# Fitting a helical minibinder to TatC

An isoleucine on one helix of the target sits among three lysines, a greasy side chain in charged company. Nearby are a proline-bearing loop and a second helix with more hydrophobic residues. This was the site for a 78-residue minibinder against the preprotein translocase subunit TatC from Thiomicrospira, or possibly one domain of it. All structures and binding effects described here were computed, not measured.

Target sequence: MHKVNLIGLKCPMPLIKFKKFLAENPDLLDLEVHVDDPGAIKDFPVFCKRLGFSFEVAAIEPHIIIKINK

Starting binder: KKKKEEEIEDIRDLIELLIDIILIQEDSYKGGGGGVYKRINEVLKAVAEEYPEYKDEIKELFKEVVKKLLKKKKKKKK

Predicted structure:
Amino acid sequence: MHKVNLIGLKCPMPLIKFKKFLAENPDLLDLEVHVDDPGAIKDFPVFCKRLGFSFEVAAIEPHIIIKINK
Amino acid sequence: KKKKEEEIEDIRDLIELLIDIILIQEDSYKGGGGGVYKRINEVLKAVAEEYPEYKDEIKELFKEVVKKLLKKKKKKKK
Repeated sequence: MHKVNLIGLKCPMPLIKFKKFLAENPDLLDLEVHVDDPGAIKDFPVFCKRLGFSFEVAAIEPHIIIKINK
Repeated sequence: KKKKEEEIEDIRDLIELLIDIILIQEDSYKGGGGGVYKRINEVLKAVAEEYPEYKDEIKELFKEVVKKLLKKKKKKKK
């Protein structure tokens, strides 16, 4: 499980940074995203579905944690 | 070598994905079509900021992707 810290970023930067990270690290299959932009609750599920990733929202407080499996 | 072409393809995929997300959520932006285009423009600026060496290529890719996806959306209407 690799932790990806996107706290402090506002839409659309969390998605941009995460997509770039995935391109740079194709071998990482299990990721844990940490983000505090409330829009991420809507954006990351669509992002994951489009890319064929499984995901689970593991936390909302004190910030959003999304567990992603490629 | 081929590094530049791989990055441009990655950027194209990113742009398509981001615009798709905006268009899927269009019903949530019922303040008129201007809100969607404003959000698309914000994505263009943000992608160009992340990849400054591809600024011109990003501008062209954005035009192509936006035109393609808006045309696809119109095709579903009768």

The binder's first helix lay across the target's Leu15, Ile16, Lys19, Val46, Phe47, Arg50 and Leu51. Its second helix met the target's Pro12, Ile16, Lys17, Lys20 and Asp43. Each trial made replacements in the binder and was compared with the parent, the best design up to that point.

Trial 1. Leu18Phe, Asp20Ile and Ala46Val gave a much lower predicted affinity. Phe18 kept the leucine's contacts with the target's Leu15 and Ile16 and reached Pro12. Val46 spread from the target's Pro12 onto Met13 and Ile16, while Ile20, like the aspartate, only grazed Arg50. Two larger side chains now shared the same patch and may have crowded it.

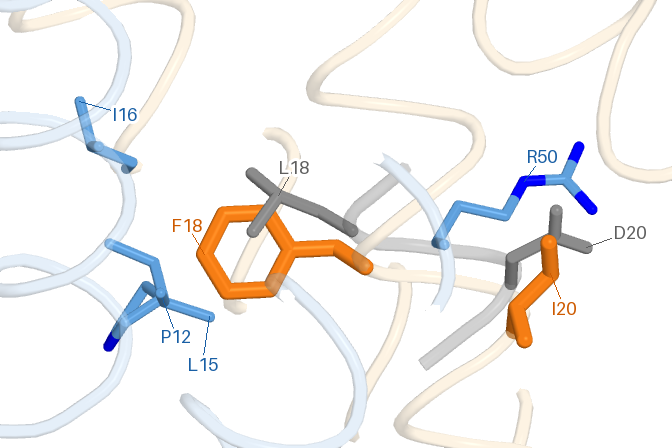
Leu18Phe and Asp20Ile beside the target's Pro12, Leu15, Ile16 and Arg50, with old side chains in gray, new ones in orange and target residues in blue. Dashes in these pictures mark polar contacts in a single prediction; some don't hold up in repeat predictions, and the text doesn't count them.

Trial 2. With Asp10Arg, Leu18Phe and Arg39His, predicted affinity was again far lower. Phe18 once more added contact with the target's Pro12. His39 gave up the arginine's salt bridge to the target's Asp43, and Arg10 put a positive charge near its Lys19. Any of the three could have contributed.

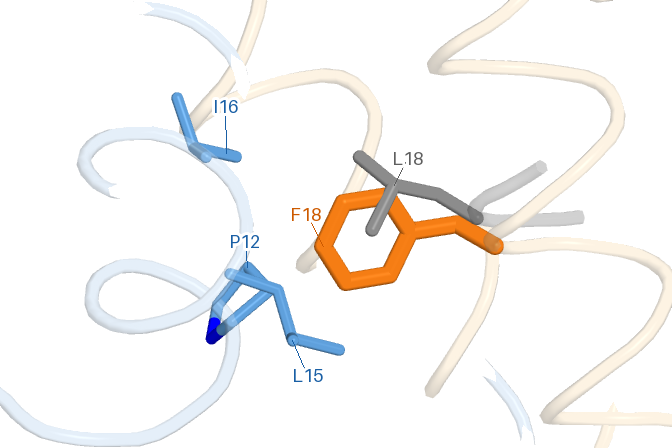
Leu18Phe with the target's Pro12, Leu15 and Ile16.

Trial 3. Leu14Lys and Glu50Lys lowered predicted affinity sharply, and the variant had no reliable binding pose. In the parent, Leu14 rested against the target's Ile16 and Lys19, and Glu50 formed salt bridges with its Lys17 and Lys20. Both new lysines would face a positive surface, so repulsion was a likely cause.

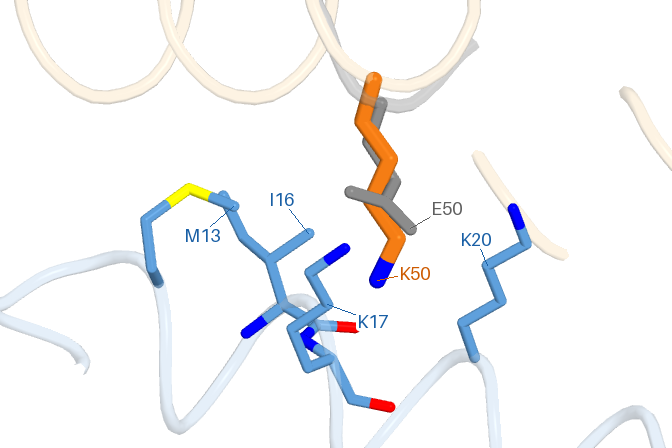
Glu50Lys, laid onto the parent's pose, with the target's Met13, Ile16, Lys17 and Lys20.

Trial 4. Asp10Asn and Leu17Ile raised predicted affinity, and this design became the parent. Where the aspartate had only skimmed the target's Lys19, Asn10 lay against it and made a hydrogen bond. Ile17 let go of that lysine but stayed on the target's Phe47, Arg50 and Leu51. Elsewhere, binder Glu16 gained a salt bridge to the target's Arg50, while Gln25 and Arg39 lost their bonds to its Asp43. The new hydrogen bond or the branched side chain's fit may have helped, but the two were not tested separately.

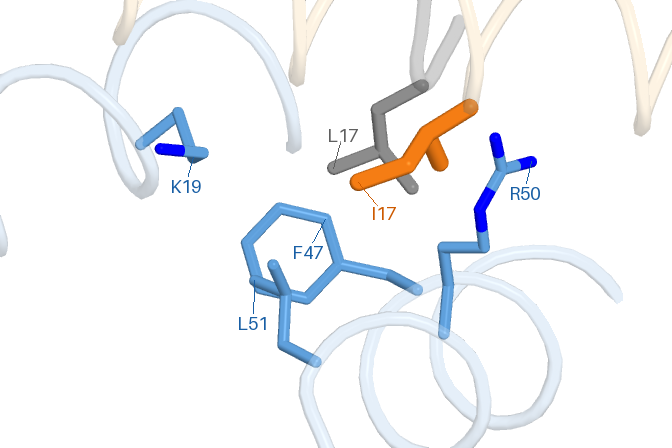
Leu17Ile with the target's Lys19, Phe47, Arg50 and Leu51.

Trial 5. Predicted affinity was higher with Lys2Ser, Leu61Ile and Leu69Ser, and all three were carried forward. Position 2 lay at the start of the chain and the others in the third helix. None had a stable contact with the target before or after, so the contacts did not explain the gain. In this new parent, Asp20 formed a salt bridge with the target's Arg50, and Arg39 hydrogen-bonded to the backbone of its Cys11.

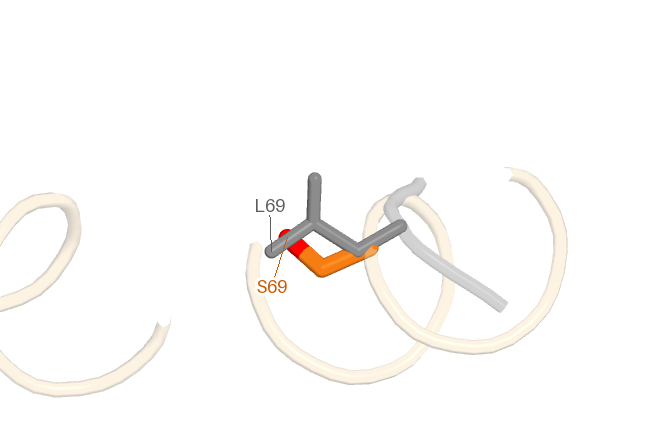
Leu69Ser, with no target residue close enough to be drawn.

Trial 6. Leu14Val, Asp20Glu and Val47Leu left predicted affinity lower. Val14 still touched the target's Ile16 and Lys19, and Leu47 still touched Ile16. Glu20 kept the salt bridge to the target's Arg50 and added contact with Val46, while binder Arg39 lost its hydrogen bond. With the partners largely unchanged, side-chain shape around the target's Ile16 may have mattered.

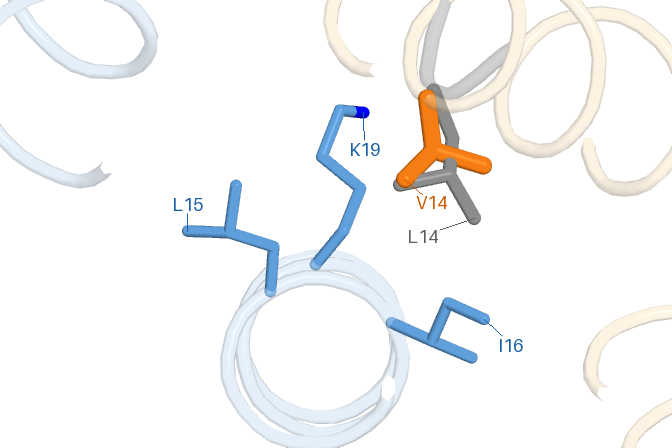
Leu14Val with the target's Leu15, Ile16 and Lys19.

Trial 7. Glu6Arg and Ala46Ser left predicted affinity about the same, so the parent stayed. Position 6 had no lasting target contact in either form. Ser46 sat on the target's Pro12 as the alanine had, suggesting that a small polar side chain could fit there too.

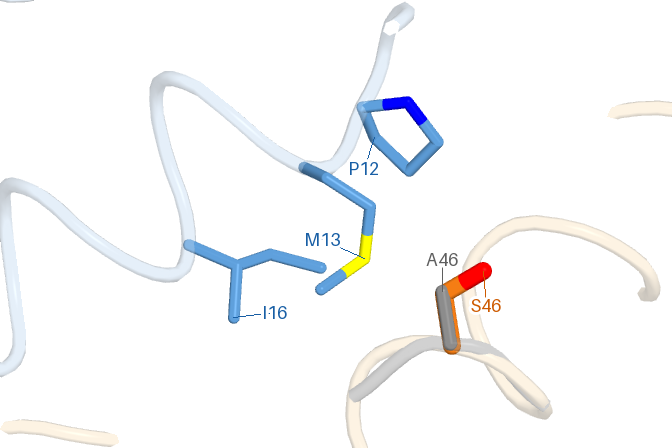
Ala46Ser with the target's Pro12, Met13 and Ile16.

Trial 8. For Asn10Gln, Ile17Asp and Ile21Val, predicted affinity was much lower. Gln10 traded the hydrogen bond with the target's Lys19 for contact with Ala23. Val21 stayed on the target's Val46 and touched Phe47 instead of Asp43. Asp17 formed salt bridges with the target's Lys19 and Arg50, but left Leu51 and placed a charge against Phe47. Stripping water from a carboxylate is costly, and the new bridges may not have repaid it.

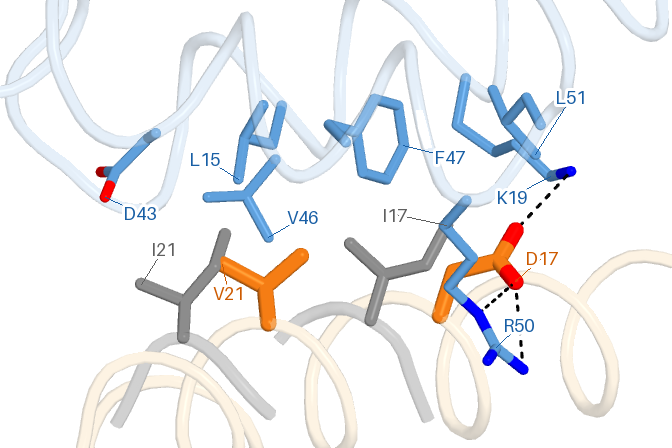
Ile17Asp and Ile21Val with the target's Leu15, Lys19, Val46, Phe47, Arg50 and Leu51.

Trial 9. The aromatic replacements Leu18Phe, Arg39Tyr and Tyr51Trp produced a lower predicted affinity. Phe18 again reached the target's Pro12, Tyr39 leaned on Cys11 in place of the backbone hydrogen bond, and Trp51 added Ile16 to its contact with Lys20. Touching more of the target did not amount to a better fit. Phe18 had now appeared in three weaker predictions, though never alone.

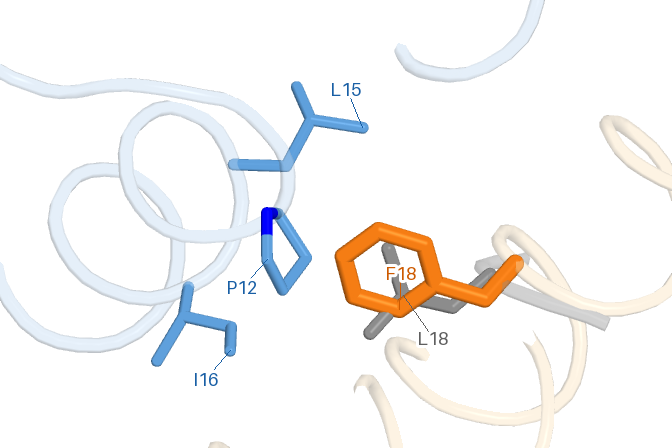
Leu18Phe beside the target's Pro12, Leu15 and Ile16.

Trial 10. Asn10Trp and Ile21Asp made predicted affinity far lower. Trp10 lay on the target's Lys19 without the asparagine's hydrogen bond. Ile21 had covered the target's Asp43 and Val46, whereas Asp21 brought a second negative charge close to Asp43. Repulsion probably compounded the loss of hydrophobic packing, and binder residues 17, 18 and 24 each lost a contact as well.

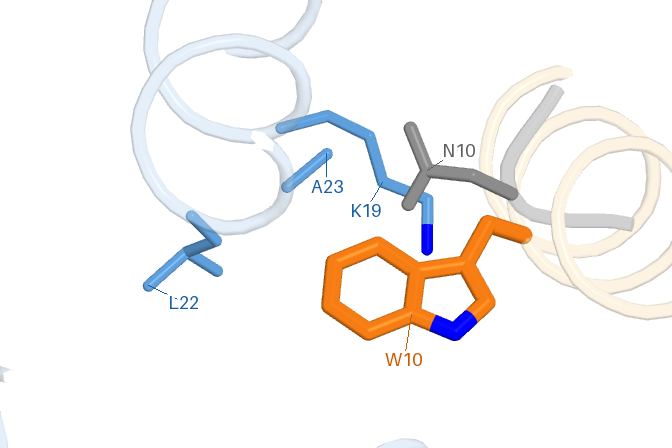
Asn10Trp with the target's Lys19, Leu22 and Ala23.

Trial 11. Predicted affinity was essentially unchanged by Asp13Glu and Glu42Lys, and neither was kept. The longer Glu13 turned a glancing contact with the target's Lys19 into a salt bridge and also reached Leu51. Lys42 only brushed the target's Cys11 and Pro12, and binder Arg39 lost its hydrogen bond. These polar changes may have been small or may have cancelled.

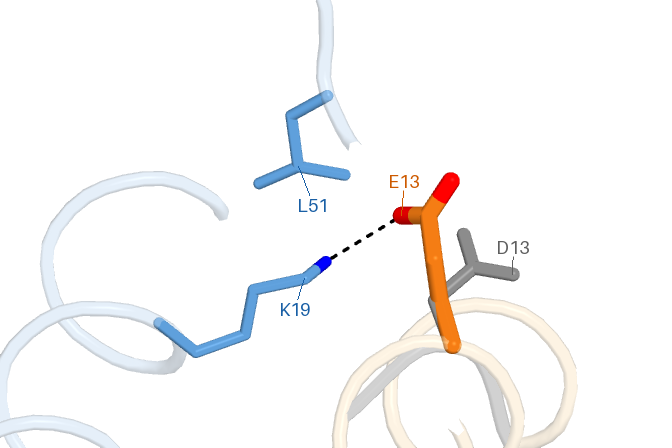
Asp13Glu with the target's Lys19 and Leu51.

Trial 12. Val43Ala and Tyr51Gly resulted in lower predicted affinity. Ala43 hardly reached the target's Pro12, which the valine had covered, and Gly51 had nothing to replace the tyrosine's contact with Lys20. Binder Leu18, Arg39 and Glu50 also lost contacts. Trimming both side chains seemed to loosen this side of the interface.

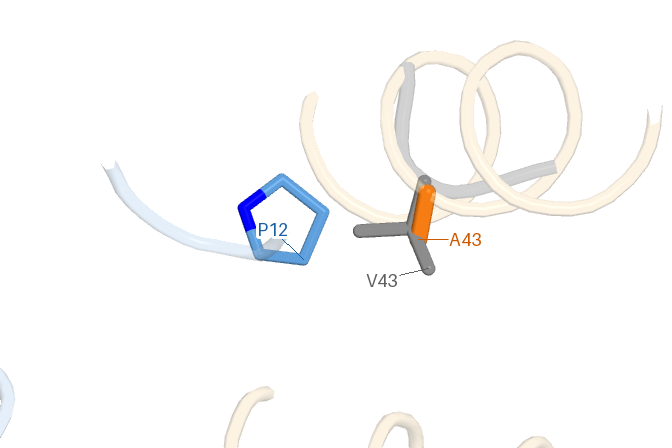
Val43Ala with the target's Pro12.

Trial 13. With Gln25Tyr and Glu50Ile, predicted affinity held about level, and the parent was retained. Tyr25 rested on the target's Lys42, where the glutamine had only grazed Asp43. Ile50 gave up the salt bridges to the target's Lys17 and Lys20 and lay on Met13 and Ile16. New packing at either position may have made up for the lost charge pairs.

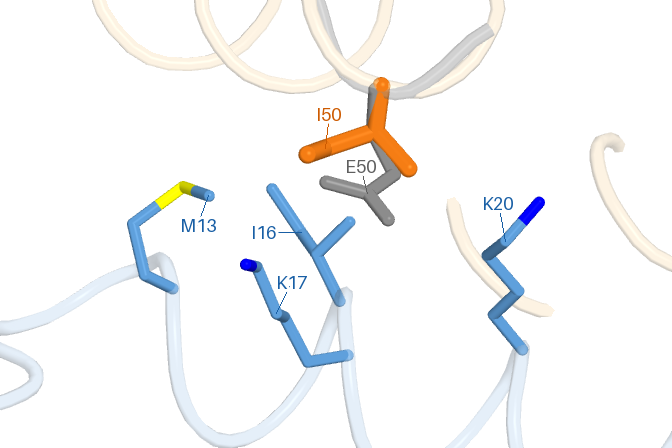
Glu50Ile with the target's Met13, Ile16, Lys17 and Lys20.

Trial 14. Much lower predicted affinity followed Arg39Asn and Glu50Arg. Asn39 lost the hydrogen bond to the target's Cys11 backbone. Arg50 of the binder still touched the target's Ile16, but its positive charge sat close to Lys17 and Lys20. Set beside trial 13, this suggested that reversing the charge at position 50 cost more than removing it.

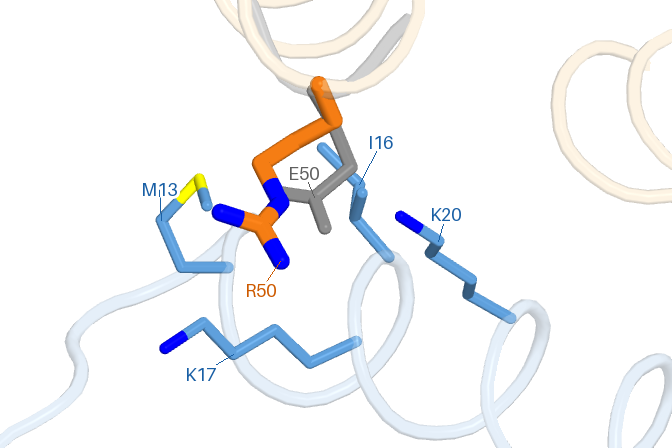
Glu50Arg with the target's Met13, Ile16, Lys17 and Lys20.

Trial 15. Asp13Leu and Leu18Gln lowered predicted affinity. Leu13 moved from the edge of the target's Lys19 onto Arg50 and Leu51. Gln18 hydrogen-bonded to the target's Pro12 backbone and kept Leu15, but lost Ile16. A polar amide was probably a poor substitute for leucine on this greasy patch.

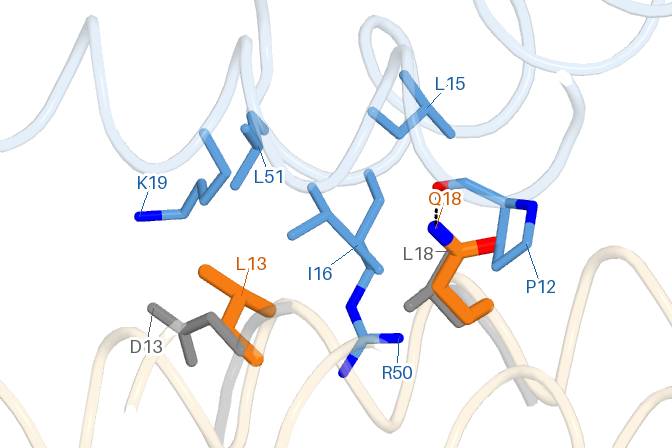
Leu18Gln and Asp13Leu with the target's Pro12, Leu15, Ile16, Lys19, Arg50 and Leu51.

Trial 16. Predicted affinity was also lower for Leu18Ala and Val47Asn. Ala18 no longer reached the target's Leu15 or Ile16, and Asn47 met Ile16 with a polar group where valine had been. New polar contacts from binder Asn10 and Asp13 to the target's Lys19 apparently did not offset the lost hydrophobic cover.

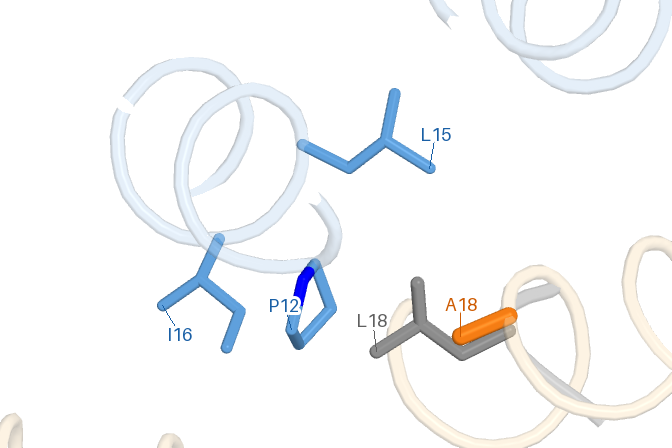
Leu18Ala with the target's Pro12, Leu15 and Ile16.

Trial 17. Leu14Lys, Ala46Glu and Tyr51Ile gave far lower predicted affinity, with no dependable pose to inspect. In the parent, these positions touched the target's Ile16 and Lys19, its Pro12, and its Lys20, respectively. Two of them now carried charges toward hydrophobic surface, a plausible cause. Lys14 had also been present when the pose was lost in trial 3.

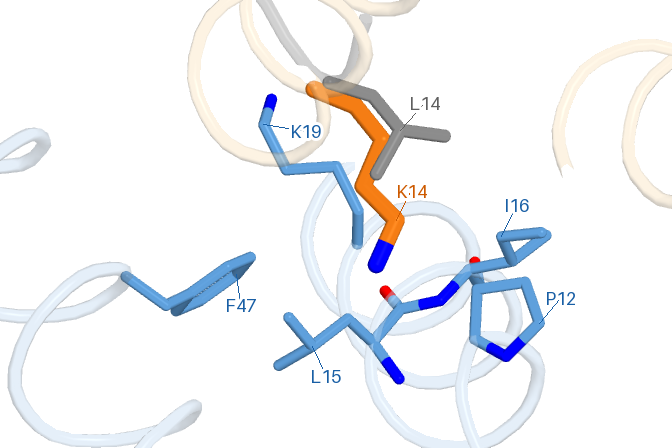
Leu14Lys, laid onto the parent's pose, with the target's Pro12, Leu15, Ile16, Lys19 and Phe47.

Trial 18. After Ile17Phe, Ile24Val and Ala46Phe, predicted affinity was much lower. Phe17 kept the target's Phe47 and Arg50, added Leu15 and Val46, and lost Leu51. The shorter Val24 lost contact with the target's Val46. Phe46 extended from the target's Pro12 to Met13, while binder Val43 came off Pro12. The two rings may have been too bulky for the helices to settle as before.

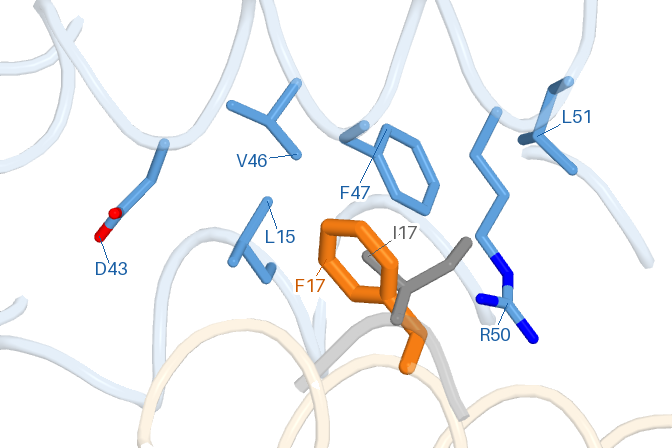
Ile17Phe with the target's Leu15, Asp43, Val46, Phe47, Arg50 and Leu51.

Trial 19. Val47Gln and Glu50Arg drove predicted affinity far lower, and no convincing pose emerged. Both parent residues had touched the target's Ile16, and Glu50 had paired with its Lys17 and Lys20. A polar group on the isoleucine and a positive charge beside the lysines would fit the losses in trials 16 and 14.

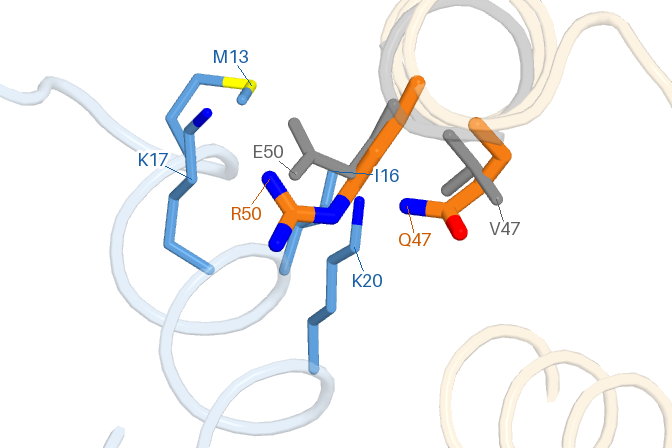
Glu50Arg and Val47Gln, laid onto the parent's pose, with the target's Met13, Ile16, Lys17 and Lys20.

The best design overall came from trial 5 and carried Lys2Ser, Asp10Asn, Leu17Ile, Leu61Ile and Leu69Ser. Its predicted affinity was much higher than the starting binder's, and its interface was modelled with confidence.

Final binder: KSKKEEEIENIRDLIEILIDIILIQEDSYKGGGGGVYKRINEVLKAVAEEYPEYKDEIKEIFKEVVKKSLKKKKKKKK

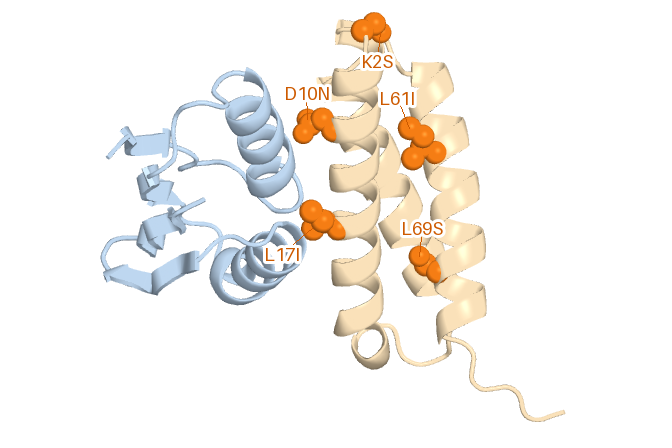
The whole final complex, with the target in pale blue, the binder in pale orange and side chains that differ from the start as orange spheres.

Because replacements always came in groups, preferences at single positions remained inferences. The predictions favored medium-sized aliphatic side chains at the center: binder Leu14, Leu18 and Val47 around the target's Ile16, Ile17 on its Phe47 and Leu51, and Ile21 and Ile24 on its Val46. Against the target's Pro12, they favored Val43 and a small residue at 46, either alanine or serine.

At the rim, the favored design had Asn10 on the target's Lys19, Asp20 paired with its Arg50, Arg39 at its Cys11 backbone and Tyr51 on its Lys20. Binder position 50 suited glutamate, with isoleucine tolerated alongside Tyr25. The predictions argued against positive charge at binder positions 14 and 50, aspartate at 17 or 21, and polar side chains at 18 or 47. They also argued against shrinking the central side chains or putting bulky rings at 17, 18 or 46, even where those rings touched more of the target.